Mutations in a minibinder against an NlpC/P60 domain-containing protein

A loop methionine marks the binding site on the target, an NlpC/P60 domain-containing protein from the Parcubacteria group, and two helices of an 83-residue minibinder lie against it. All structures here are computed models of target and binder together, and every outcome is a prediction from them, not a measurement.

Target sequence: MIFNLIRGQEGTFIFRNLFAKLDNGAGAEVDLLDNGRLGCAVSLSGILLLNGLIGGMHATVDSTEKDMLKNGWAELEPGKDWLNTPWQEIKPLLKNKIGAVIVWEKQTDKEGIEYSHIGFYADDDFAISNDSATHRMPMKHHITFGLPGHTGFRRIEKIYWHPSLNNE

Starting binder: SDEFDKIEVDEGLSEPAATLLKAQSLLAQKARKGQADYDESRAELSEHIKPFSEEVRKALMQNFNDFIDMVKRILALMKEAAQ

That methionine, target M57, meets L21, Q24 and S25 of binder helix 2 and F67 of helix 4. Helix 2 continues past target L49 and L50, helix 4 covers target I14, F15 and L18, and binder loop residue D10 hydrogen bonds to target A59, T60 and S63. Each variant carries mutations in the baseline, the best binder so far.

The first variant changes S to I at position 25 in helix 2 and L to K at position 60 in helix 4. The serine rests on target M57, and the leucine grazes target L18. Predicted affinity is much lower, and no reliable binding pose emerges. A branched isoleucine may fit poorly beside the target loop, or lysine may put charge in a nonpolar setting, but the two effects cannot be separated.

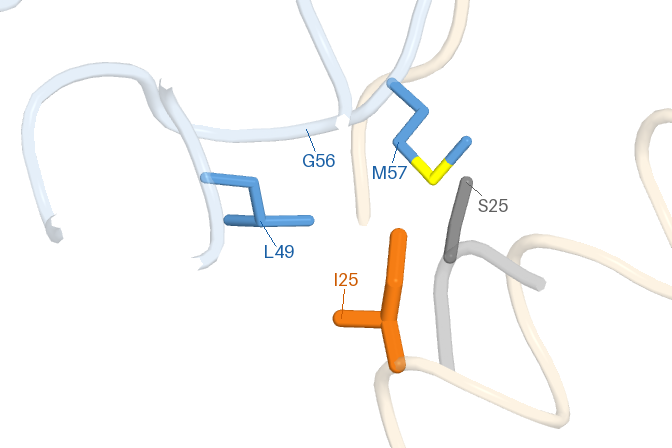
S to I at position 25, laid onto the baseline pose, with the old side chain gray, the new one orange, and target L49, G56 and M57 blue. Dashes in these pictures mark polar contacts in a single prediction; some don't hold up in repeat predictions, and the text doesn't count them.

Next comes Q to S at position 29, where the helix 2 glutamine lies against target L49. The mutation is predicted to stabilize the complex and enters the baseline. Serine hardly reaches L49, so added contact does not explain the gain. Removing a long polar group from beside a hydrophobic residue may be what helps.

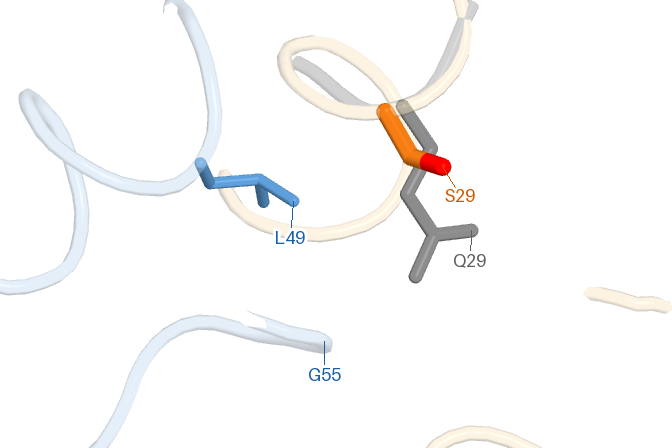
Q to S at position 29, with target L49 and G55.

Another variant pairs L to G at position 21 with R to Y at position 73. The leucine sits against target V42 and M57, while the helix 4 arginine hydrogen bonds to target T12 and the backbone of G8. The pair is predicted to destabilize the complex severely, leaving no dependable pose. Glycine removes a hydrophobic side chain and tends to weaken helices, and tyrosine is unlikely to reproduce the arginine's bonds. Either could be responsible.

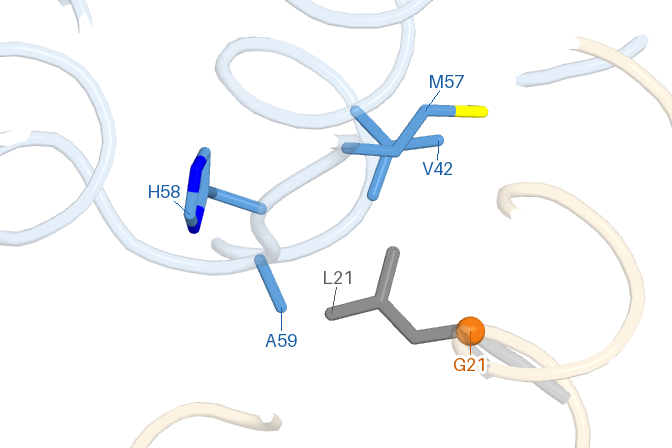
L to G at position 21, with target V42, M57, H58 and A59.

S to W at position 25 is then combined with M to K at position 78. In the baseline, the serine touches target M57 and hydrogen bonds to its backbone, and the helix 4 methionine contacts target N51. Predicted affinity is higher, and both mutations are carried forward. Tryptophan spreads across target L49, G56 and M57, while lysine lies against target L5. The broad ring plausibly buries enough surface to repay the lost hydrogen bond, although this variant alone cannot assign the credit.

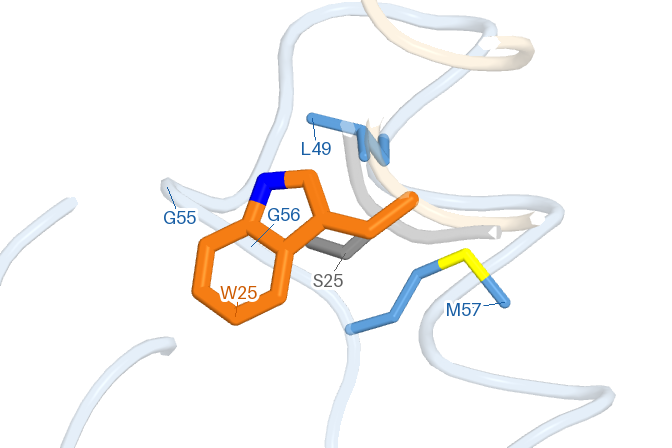
S to W at position 25, with target L49, G55, G56 and M57.

The following variant has D to V at position 10 and R to D at position 32. The loop aspartate contacts target H58 and A59 and hydrogen bonds to S63 and the A59 backbone. The helix 2 arginine lies along target L50 and G52. Predicted affinity falls sharply. Valine only brushes target H58 and S63, and the new aspartate finds no lasting partner. Binder P16 also loses target L32, and binder S53 loses its bond to the target K21 backbone. The likely cost is the combined loss of polar anchoring in the loop and of reach from helix 2.

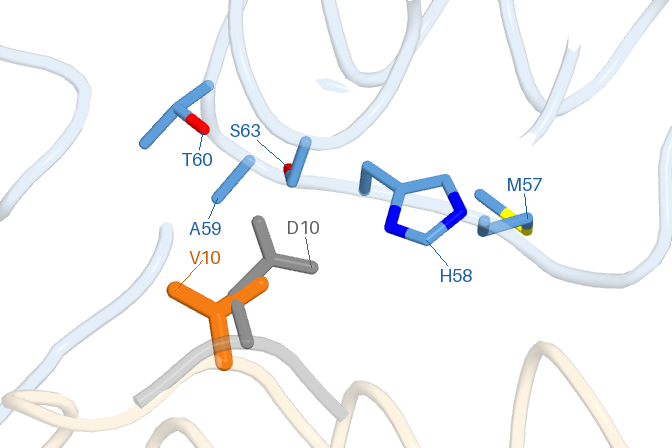
D to V at position 10, with target H58, A59, T60 and S63.

L to M at position 21 comes with L to H at position 77. The first leucine contacts target V42 and M57, and the second, in helix 4, skims target N4, L5 and G8. This variant has far lower predicted affinity. Methionine keeps target M57 but trades V42 for H58 and A59, histidine settles against target N4, and binder S53 loses its bond to target K21. Leucine's shape may suit the space between V42 and M57 better than a flexible chain does, though the histidine could share the blame.

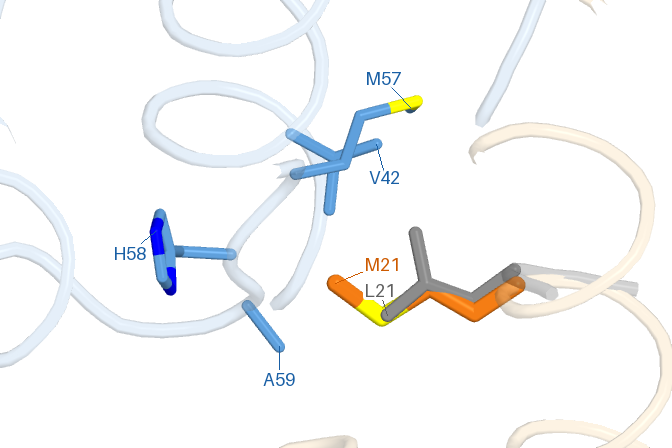
L to M at position 21, with target V42, M57, H58 and A59.

The next pair is D to W at position 10 and D to V at position 66. Binder D10 hydrogen bonds to target A59 and S63, and D66 in helix 4 leans on target I14. A large destabilization is predicted, and the binder cannot be placed with confidence. Like valine, tryptophan cannot accept the aspartate's hydrogen bonds, which suggests a need for a small polar group at position 10. The effect of position 66 remains unresolved.

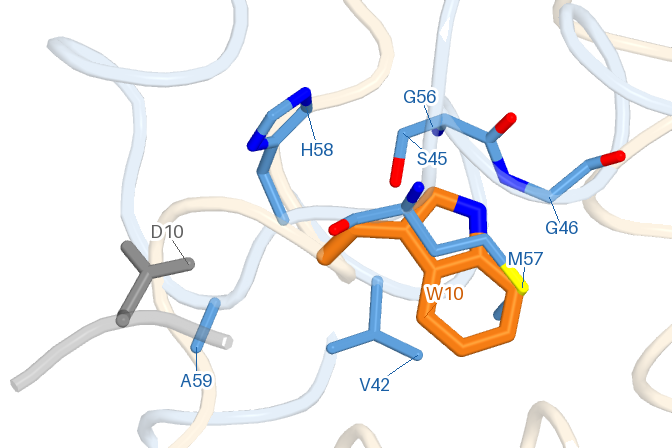
D to W at position 10, laid onto the baseline pose, with target V42, M57, H58 and A59.

Two loop mutations follow, L to T at position 13 and S to K at position 53. The leucine touches target L38 and A59, and the serine contacts target N24 and bonds to the K21 backbone. Predicted affinity is much lower than the baseline's. Threonine scarcely reaches A59, and lysine makes no consistent contact. Binder D10 and P16 also lose target H58 and L32, respectively. The shorter threonine and the lost serine bond may each loosen a loop, and lysine may be unwelcome near the positive charge of target K21.

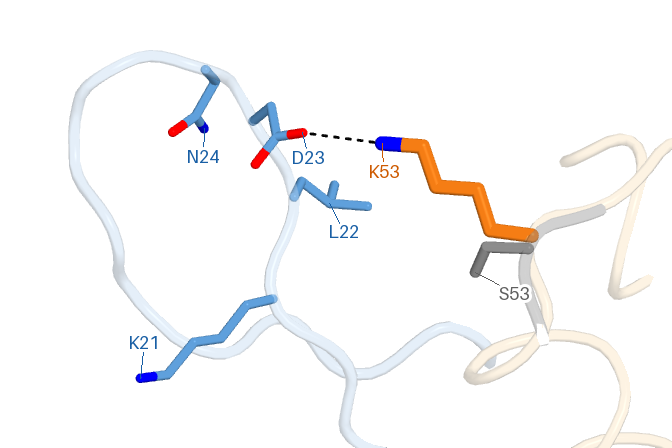
S to K at position 53, with target K21, L22, D23 and N24.

L to E at position 20 is tried with E to I at position 55. The helix 2 leucine is in marginal contact with target L33. The helix 4 glutamate rests on target A20 and K21, close to the like charge of target E29. Together the mutations are predicted to destabilize the complex greatly, and no trustworthy pose results. Any relief of charge repulsion appears to be outweighed, perhaps because the leucine supports the binder's own fold or the original glutamate suits target K21.

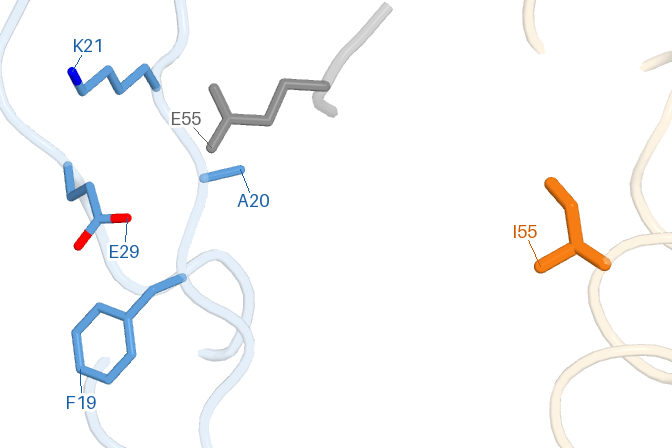
E to I at position 55, laid onto the baseline pose, with target F19, A20, K21 and E29.

Within helix 2, Q to M at position 24 is joined by R to Q at position 32. The glutamine contacts target M57, and the arginine contacts target L50 and G52. Predicted affinity rises, and this variant becomes the baseline. Both new residues keep the same partners, while binder D10 loses target H58 and binder K78 loses target L5. The contacts alone do not explain the gain. Methionine may be a better nonpolar neighbor for M57, and glutamine seems long enough to preserve the packing that aspartate lost, but neither mutation is tested alone.

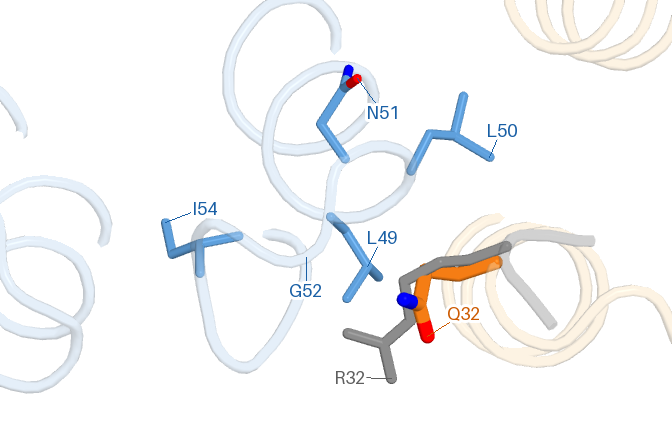
R to Q at position 32, with target L49, L50, N51 and G52.

A further variant makes E to A at position 11 and L to W at position 13. The loop glutamate has no regular target partner, and the leucine touches target A59. The predicted affinity is lower. Alanine remains out of contact, and tryptophan reaches target L38 as well as A59. Wider contact thus brings no net benefit, possibly because the ring strains the loop or because the glutamate helped to shape it.

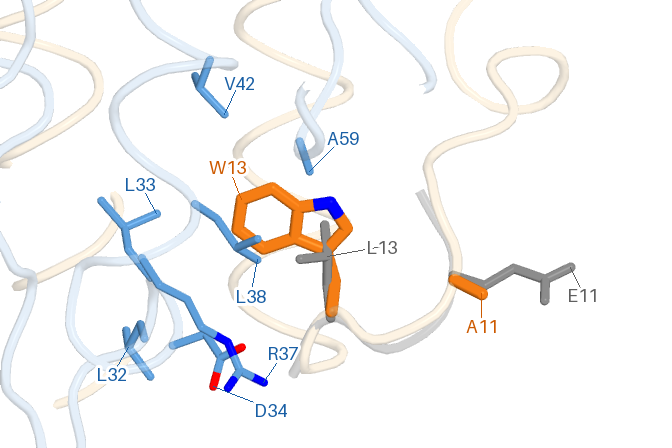
L to W at position 13 and E to A at position 11, with target L32, L38, V42 and A59.

W to M at position 25 is a single mutation of the residue spanning target L49, G56 and M57. It is predicted to destabilize the complex substantially. Methionine holds G56 and M57 but loses L49. New contacts elsewhere, from binder D10 to target H58 and the T60 backbone and from binder I74 to target L5, do not compensate. The tryptophan's value probably lies in bridging the target's helix and loop with one rigid surface.

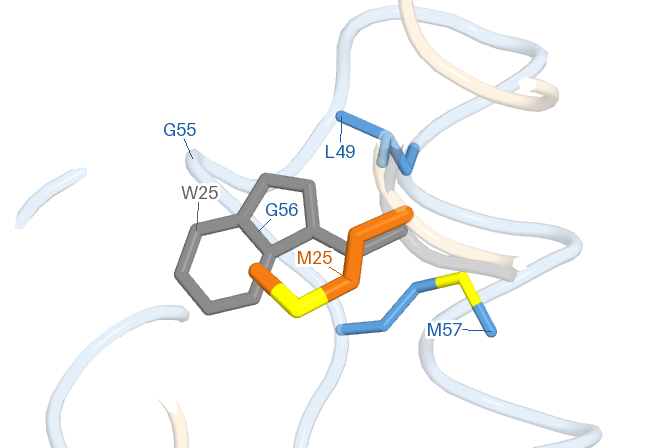
W to M at position 25, with target L49, G55, G56 and M57.

In helix 4, M to S at position 70 accompanies K to D at position 78. The methionine contacts target Q9, T12 and I47, and the lysine now touches target N51 and bonds to the L50 backbone. Predicted affinity is essentially unchanged, so the baseline stays. Serine meets target I14 and aspartate meets target M1, while binder E55 and D66 lose target A20 and I14, respectively. Both positions seem tolerant of different chemistry, unless opposing effects cancel.

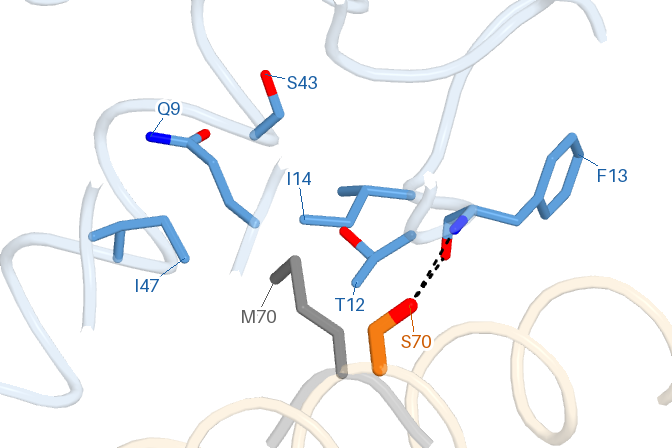
M to S at position 70, with target Q9, T12, I14 and I47.

A to V at position 28 is paired with I to K at position 74. The helix 2 alanine sits against target L49 and L50, and the helix 4 isoleucine against target I47 and L50. Predicted affinity drops steeply. Both replacements keep those partners, with valine adding target M57 and lysine adding target L5, but binder Q32 loses target G52 and binder V71 loses target L50. A charge among hydrophobic side chains is likely to be costly, and the larger valine may also push neighboring surfaces apart.

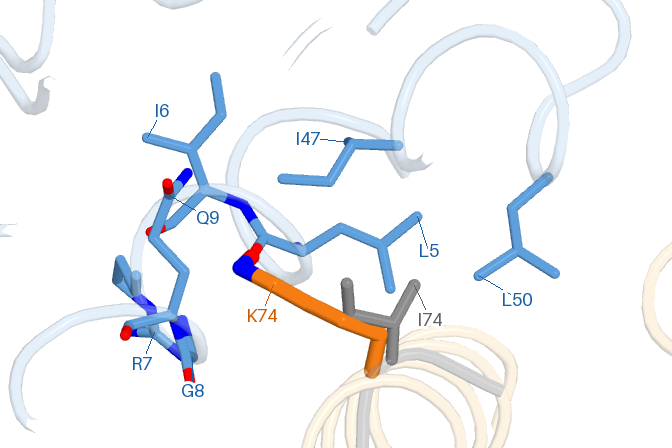
I to K at position 74, with target L5, I47 and L50.

W to A at position 25 replaces the ring lying over target L49, G56 and M57 with a methyl group. Predicted affinity is lower, and alanine retains only M57. This again suggests that the bridge to L49 matters. Alanine costs less than methionine did, however, so the outcome does not simply follow side-chain size, and the contacts leave that order unexplained.

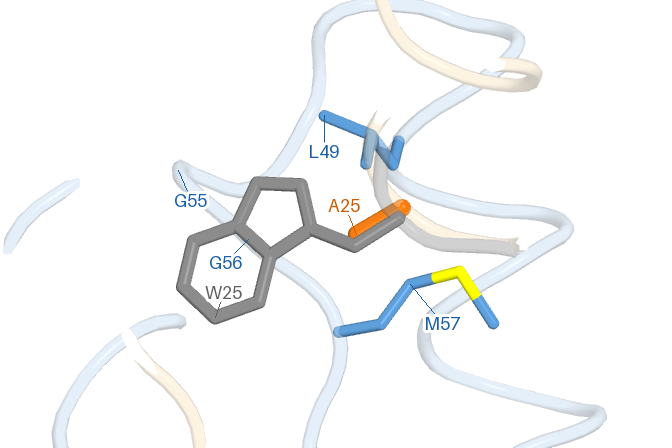
W to A at position 25, with target L49, G55, G56 and M57.

The best design overall carries Q to M at position 24, S to W at position 25, Q to S at position 29, R to Q at position 32 and M to K at position 78. Its predicted affinity is much higher than that of the starting binder, and its interface is modeled with confidence.

Final binder: SDEFDKIEVDEGLSEPAATLLKAMWLLASKAQKGQADYDESRAELSEHIKPFSEEVRKALMQNFNDFIDMVKRILALKKEAAQ

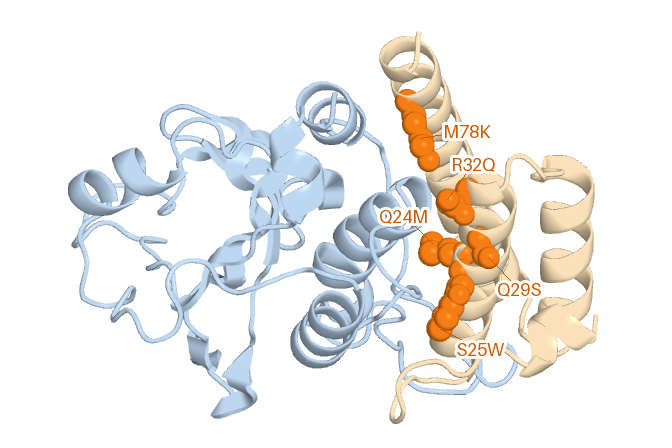
The whole final complex, with the target pale blue, the binder pale orange, and side chains that differ from the start as orange spheres.

The predictions favor a binder that covers the hydrophobic surface formed by target M57, V42, I47, L49 and L50. The clearest preference is for tryptophan at binder position 25, bridging target L49 and M57, and serine is preferred to glutamine at position 29. Evidence elsewhere comes from paired mutations and is less certain. It supports leucine at binder positions 13 and 21, methionine at 24, a small residue at 28, glutamine at 32 and a nonpolar side chain at 74.

Around this core, the predictions favor keeping the hydrogen bonds from binder D10 to target A59 and S63, from binder S53 to target K21, and from binder R73 to target G8. Binder positions 70 and 78 appear more permissive. The changes to avoid are those that remove the ring at 25, replace the polar anchors, reshape the leucines at 13 and 21, or put charge at the hydrophobic positions 20, 60 and 74.